# Changing a nanobody against the molybdopterin synthase sulfur carrier subunit

The target is the molybdopterin synthase sulfur carrier subunit from Synechococcales.

Target sequence: MAVSADLPSQVQVRLFAGLREAMGWSEQLVELAPAADATPHQLWRQLGLQPAHPPAGVRVAINQQFATWDASLAAGDELAFLPPISGG

Starting nanobody, numbered sequentially along the chain: EVQLVESGGGLVQPGRSLTLSCAASGFTSRILLSGWYRQAPGKQRELVAAIDDRGTAYADSVKGRFTISRDNAKNSIYLQMNSLRPEDTALYYCARYTRGPFGYLEGYWGQGTQVTVSS

Co-folded model of the target and the binder:
Amino acid sequence: MAVSADLPSQVQVRLFAGLREAMGWSEQLVELAPAADATPHQLWRQLGLQPAHPPAGVRVAINQQFATWDASLAAGDELAFLPPISGG
Amino acid sequence: EVQLVESGGGLVQPGRSLTLSCAASGFTSRILLSGWYRQAPGKQRELVAAIDDRGTAYADSVKGRFTISRDNAKNSIYLQMNSLRPEDTALYYCARYTRGPFGYLEGYWGQGTQVTVSS
């Protein structure tokens, strides 16, 4: 049966192309704070991503589904950031 | 020059399926990110699905019904649309992105292919 006490409270954070190149990494496993209020906005700040306030064009996806910046994250979730789009 | 050719749209009954295709040619840089957008009359354009080398993401309204995929040998992306609903009616656009200056992405768009879901 599940052993929740031994599982790390972690989220897999992934950067789509564009952000990956700008930040220099593609994936990180991130510890959640003990409180149950972790959000994409909080993790953006926690990871030190620039700028500190996410640009309006950056999107988030939780478990491959687009989500809001204030959505709740749970242990085992995948959080992805997608870059803003520049015109060609 | 860069060309994106979308195909596969049409008129279908609710509950049916369609596959959209977007073939790219003329790109001199690697395509890093691709997506499908849609725009229904009187509404703002909506990102439906995105794909890069490592993963995919979907709008809530289509997750579980639509699947984006890629065939690099054919320089193409696809959108498999299952269980179509009238609210999926829209003009569907392919978007493909390459590296632009200083790490920004440069985006290219097709002309769109119409999907109409109606009895």

All structures and binding outcomes here are computed predictions, not measurements.

## G55->M, Y97->E, G100->L

Making G55->M, Y97->E and G100->L yields a binder predicted to grip the target more firmly than the starting sequence. In CDR2, G55 only grazes target R14 and F16, whereas methionine has a flexible, nonpolar side chain to lay against both and against L15.

In CDR3, E97 keeps the tyrosine's contact with target I85, L100 finds no steady partner, and binder R99 gains a salt bridge to target E21. The new packing plausibly helps, though no change is tested alone. This mutant becomes the parent sequence.

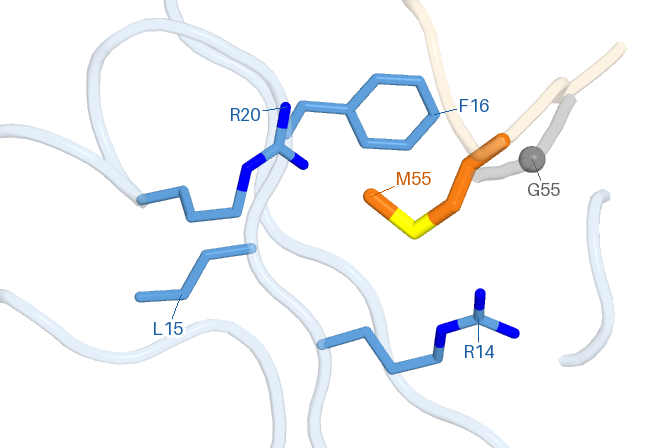
G55->M beside target R14, L15, F16 and R20, with the old side chain gray, the new one orange and target residues blue. Dashes in these pictures mark polar contacts in a single prediction; the discussion ignores those that don't recur across predictions.

## G35->I, T56->Y, A57->H

Should G35->I, T56->Y and A57->H be made, recognition of the target is expected to deteriorate sharply. In the parent sequence, A57 rests on target Q64 and F66, while G35 and T56 make only glancing contact. All three replacements are larger, so crowding is possible, but the mutant has no reliable bound structure to inspect. It is discarded.

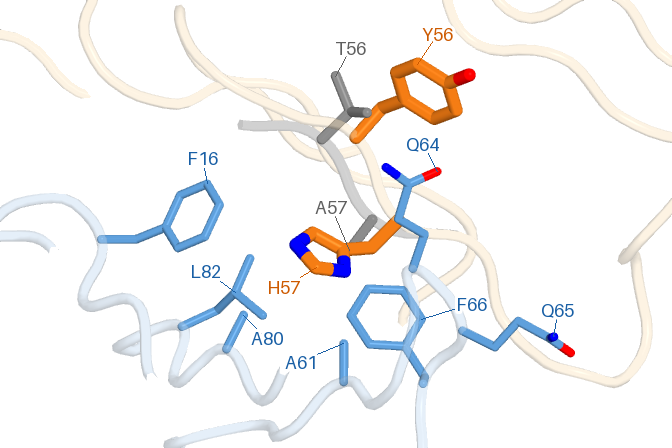
A57->H and T56->Y near target F16, Q64 and F66.

## R54->E, T56->E, Y104->G, Y108->F

For R54->E, T56->E, Y104->G and Y108->F, the computed verdict is a gain. Binder R54 holds a positive charge close to target R20, which is also positive. Glutamate reverses that charge and forms salt bridges with target R14 and R20, although binder D53 loses its own bridge to R20.

The other three positions make little or no contact before or after, so turning repulsion into attraction is the likeliest, if unproven, explanation. All four changes enter the parent sequence.

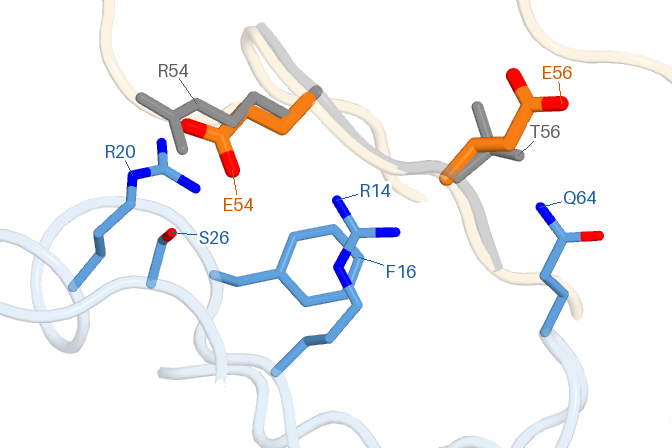
R54->E and T56->E with target R14, F16, R20 and Q64.

## M55->R, E97->F, G104->Y

Modeling suggests that, upon M55->R, E97->F and G104->Y, the binder loses affinity. R55 gains a salt bridge to target E27, but gives up target L15 and brings positive charge near target R14 and R20. F97 still lies on target I85, and Y104 reaches target P84 and S86. Repulsion may outweigh the added contacts, and the parent sequence stays.

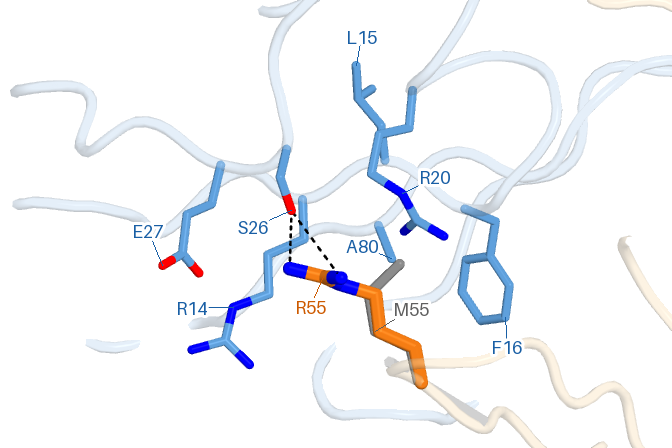
M55->R among target R14, L15, F16, R20 and E27.

## L32->R, A57->M, Y58->M, R99->N

Combining L32->R, A57->M, Y58->M and R99->N yields a binder predicted to grip far less firmly. It cannot be placed with confidence, so only the old contacts offer clues. Asparagine cannot keep R99's salt bridge to target E21, and the two methionines may disturb the stretch where Y58 forms backbone hydrogen bonds with target Q64 and F66. None of these changes is kept.

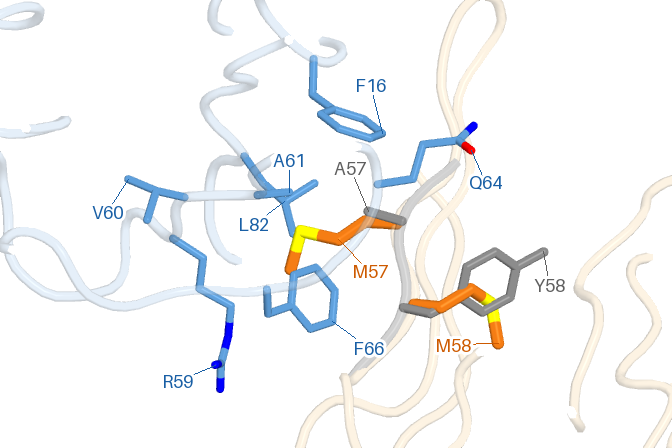
A57->M and Y58->M laid onto the parent sequence's pose, near target F16, Q64 and F66.

## S34->M

Should S34->M be made, predicted recognition improves. This CDR1 change comes alone and so earns the credit, yet its own contacts do not explain the result: serine brushes target I85, and methionine has no steady partner.

Elsewhere, binder L4 gains contact with target G88, binder L33 regains target F16, and binder Y37 hydrogen bonds to target R59, while some contacts, including those with target L82, disappear. Methionine may act indirectly by repositioning its neighbors. It joins the parent sequence.

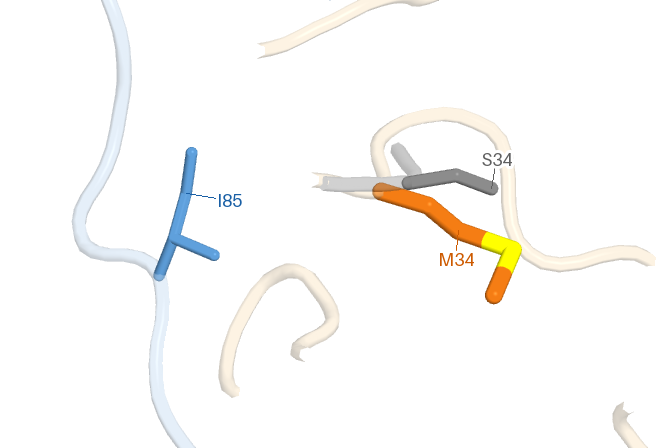
S34->M near target I85.

## L32->H, D52->E, A57->V, R96->G

The predicted verdict on L32->H, D52->E, A57->V and R96->G is a large loss. In the parent sequence, D52 touches target F16, hydrogen bonds to the backbone of target A17 and pairs with target R20. Glutamate keeps the charge, but its extra length could spoil that geometry. Glycine might also loosen the backbone pairing between R96 and target S86. With no dependable complex, these remain guesses, and the mutant is dropped.

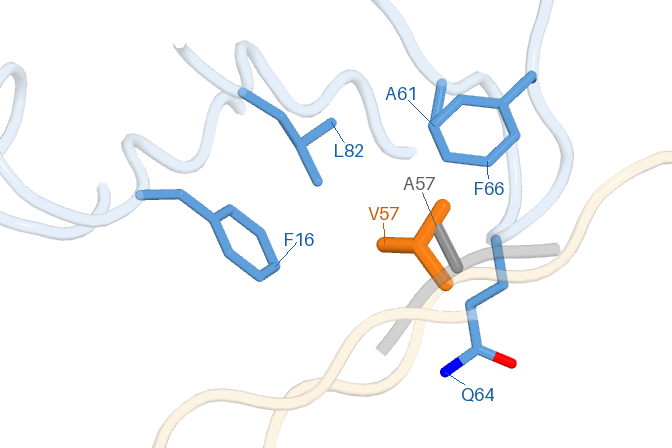
A57->V beside target F16, Q64 and F66.

## M55->R, E97->F, F108->Y

Modeling suggests that M55->R, E97->F and F108->Y cost the binder much of its affinity. R55 again loses target L15 and sits near the like charge of target R14. E97 now hydrogen bonds to the backbone of target G18, which a phenylalanine side chain cannot do, although it meets target P83 and P84. Y108 has no lasting contact. Both the repulsion and the lost bond could matter, and the parent sequence stands.

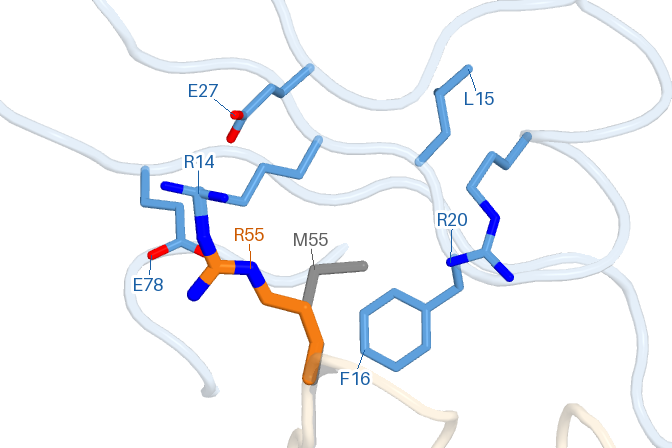
M55->R with target R14, L15, F16 and R20.

## E54->M, R96->Y, G103->Q, F108->N

Introducing E54->M, R96->Y, G103->Q and F108->N yields a binder expected to grip about as firmly as the parent sequence. M54 still leans on target R20 but loses the salt bridge. Y96 preserves the backbone bond to target S86, N108 adds one to target G88, and Q103 stays clear. Losses and gains may cancel, and nothing is carried forward.

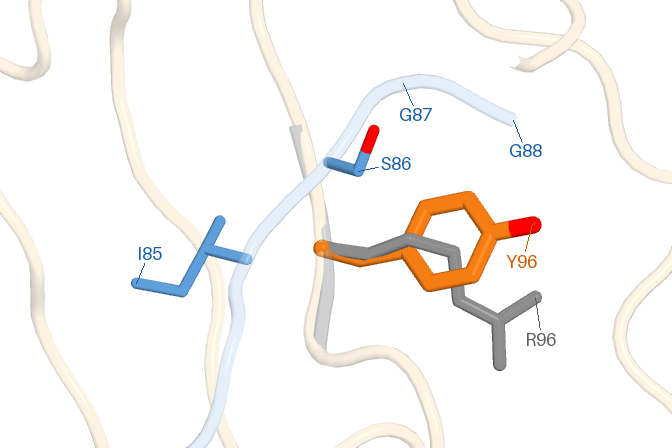
R96->Y alongside target I85, S86, G87 and G88.

## L32->E, L33->F, T98->M

Should L32->E, L33->F and T98->M be made, modeled recognition deteriorates greatly. F33 and M98 keep their predecessors' contacts and extend to target L82 and I85, respectively. However, position 32 exchanges nonpolar contact with target A17 for a negative charge near target E21. An acid that suits the target's arginines may be repelled here. The mutant is set aside.

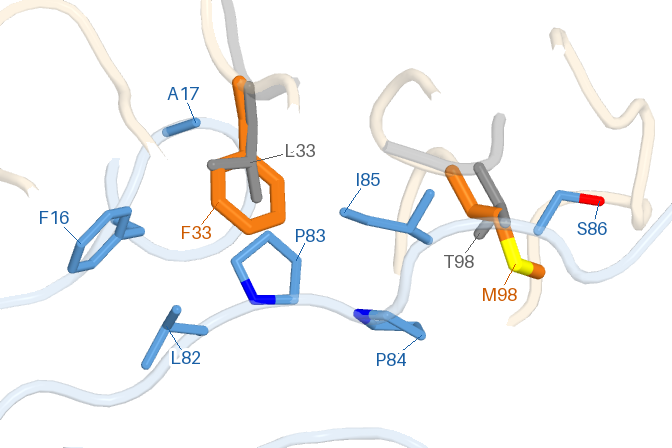
L33->F and T98->M against target F16, A17 and L82 through S86.

## A50->I, A95->T, F108->Q

For A50->I, A95->T and F108->Q, the computed verdict is a heavy loss. I50 presses against target F16, F66, L82 and I85, a nonpolar surface that alanine hardly reaches. Meanwhile, T95 loses alanine's contact with target S86, Q108 has no stable partner, and binder R96 loses its backbone bond to S86. The added bulk may displace the target's C-terminal tail. The parent sequence is retained.

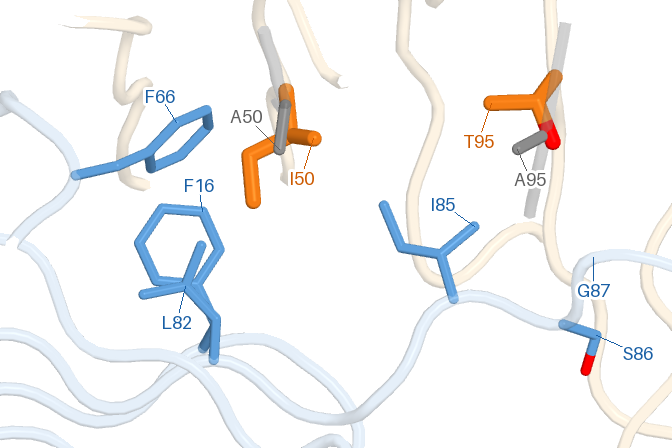
A50->I and A95->T with target F16, F66, L82, I85 and S86.

## E56->H, A57->W, G104->L

Modeling suggests that affinity falls upon E56->H, A57->W and G104->L. H56 and L104 only skim the target. W57 keeps alanine's partners and spreads onto target F16, A61 and L82. At the same time, binder L33 and D52 lose F16, and D52 loses its bond to target A17. Tryptophan seems to win contacts at its neighbors' expense, and the changes are not kept.

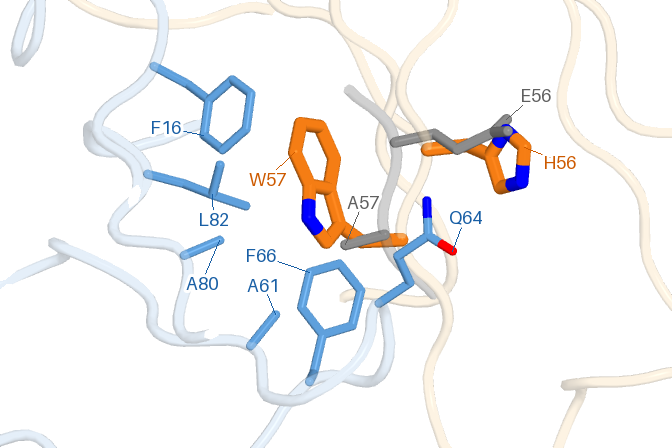
A57->W and E56->H near target F16, A61, Q64, F66 and L82.

## E106->K

E106->K yields a binder predicted to grip about as firmly as before. This CDR3 glutamate has no steady contact, and lysine merely grazes target S86. Reversing a charge probably matters little without a charged partner in contact. The parent sequence keeps E106.

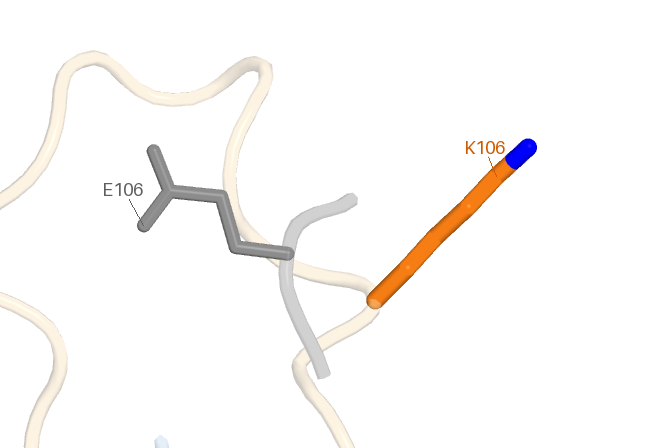
E106->K, with the old binder laid onto the new pose and no target residue close enough to draw.

## L33->Y, A57->F, Y58->V, R96->K

Should L33->Y, A57->F, Y58->V and R96->K be made, recognition is predicted to fall steeply. In the parent sequence, L33 nestles among target F16, A17, P83 and I85. Aromatic rings there and at binder position 57 may be too large, but no trustworthy complex emerges to show it. The mutant is rejected.

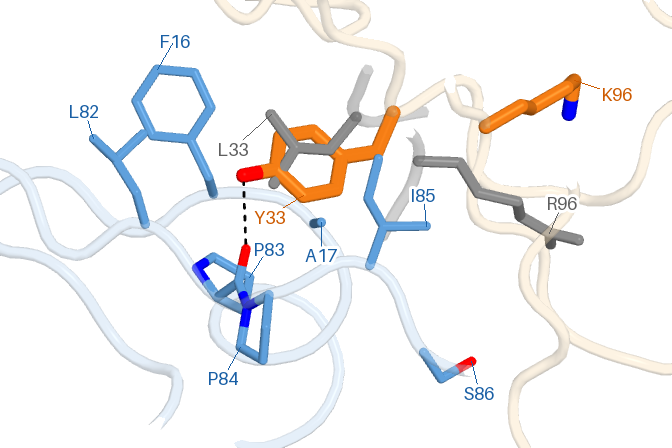
L33->Y and R96->K near target F16, A17, P83, I85 and S86.

## D52->K, E56->L, F108->R

The modeled verdict on D52->K, E56->L and F108->R is a large loss. E56 and F108 are peripheral, so suspicion falls on K52, which puts a positive charge where aspartate pairs with target R20. The mutant's placement is too uncertain to confirm this, and the parent sequence remains.

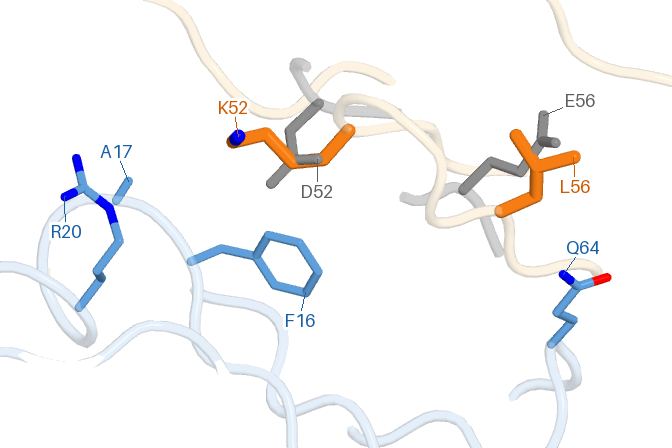
D52->K and E56->L with target F16, A17, R20 and Q64.

## E54->R, M55->G, E97->F, F108->Y

Modeling suggests that, upon E54->R, M55->G, E97->F and F108->Y, the binder loses a great deal of affinity. R54 again faces the like charge of target R20, and G55 gives up the packing along target R14 to F16. F97 moves onto target I85 without the bond to target G18, while Y108 makes no steady contact. New CDR3 contacts with target L19 and P51 apparently cannot compensate, and the mutant is dropped.

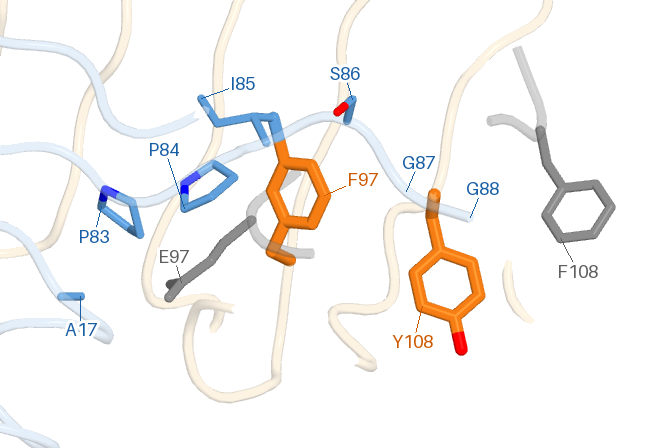
E97->F and F108->Y near target A17 and P83 through G88.

## L33->V, M55->W, R96->W, F108->T

Together, L33->V, M55->W, R96->W and F108->T yield a binder whose predicted grip is about unchanged. V33 keeps leucine's partners except target A17, and W55 covers methionine's surface plus target S26 and E27. W96 retains the backbone bond to target S86, and T108 stays peripheral. The changes seem tolerated because the main interactions survive, but they are not adopted.

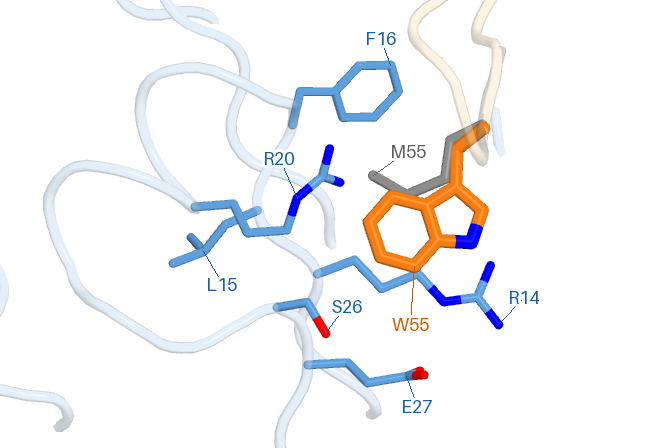
M55->W over target R14, L15, F16, S26 and E27.

## D52->W, Y58->W, R96->H

Should D52->W, Y58->W and R96->H be made, recognition is expected to worsen severely. W52 replaces the small acid that binds target A17 and R20 with a bulky, uncharged ring. Y58 and R96 hydrogen bond through their backbones, so their replacement is harder to judge, especially with no credible bound structure. The parent sequence stays.

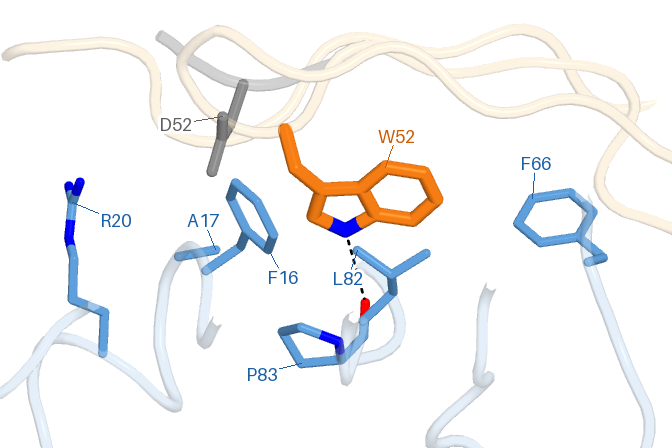
D52->W among target F16, A17, R20 and P83.

## D52->Y, M55->Y, A59->E, E97->M

For D52->Y, M55->Y, A59->E and E97->M, the predicted verdict is a steep loss. The binder shifts on the target. Y52 leaves target A17 and R20 for L82 and P83, while Y55 leaves target L15 and reaches Q64, A80 and L82. M97 lacks the bond to target G18, and E59, like alanine, only brushes target F66. The new contacts appear to be poor substitutes for the old polar ones, and the mutant is discarded.

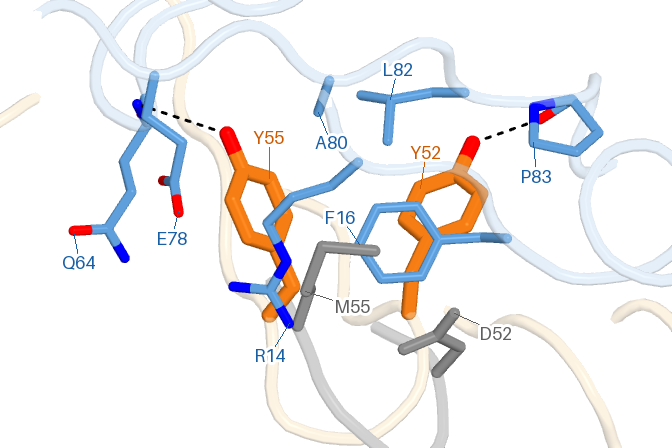
M55->Y and D52->Y with target R14, F16, Q64, L82 and P83.

## What the predictions favor

The best design is the parent sequence reached with S34->M, which is predicted to bind far better than the start. It carries S34->M, R54->E, G55->M, T56->E, Y97->E, G100->L, Y104->G and Y108->F.

Final sequence: EVQLVESGGGLVQPGRSLTLSCAASGFTSRILLMGWYRQAPGKQRELVAAIDDEMEAYADSVKGRFTISRDNAKNSIYLQMNSLRPEDTALYYCARETRLPFGGLEGFWGQGTQVTVSS

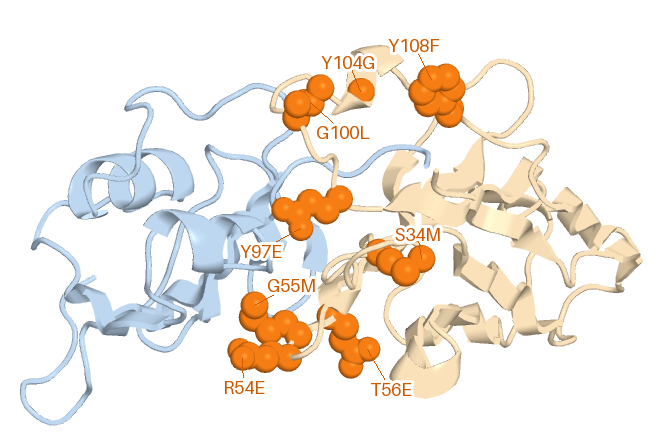
The final complex, with the target pale blue, the binder pale orange and side chains that differ from the start as orange spheres.

Facing target R14, F16 and R20, the predictions favor a CDR2 that combines negative charge with nonpolar packing. That means aspartate at 52, glutamate at 54 (methionine is tolerated in one combination), and methionine or tryptophan at 55. Against target Q64 and F66, they favor a small alanine at 57 beside the backbone bonds of binder Y58.

In CDR1, they favor leucine at 32, an aliphatic side chain at 33 against target F16, P83 and I85, and methionine at 34, the only gain traced to a single change. In CDR3, the backbones of positions 96 and 98 hold the target's tail, with arginine, tyrosine or tryptophan acceptable at 96, while E97 bonds to target G18.

The changes to avoid, all inferred from mutants with several changes, are replacing binder D52 or E97, enlarging A57, placing arginine at 54 or 55, and putting an acid at 32 near target E21. Extra bulk is also disfavored when its new contacts come at the cost of existing hydrogen bonds.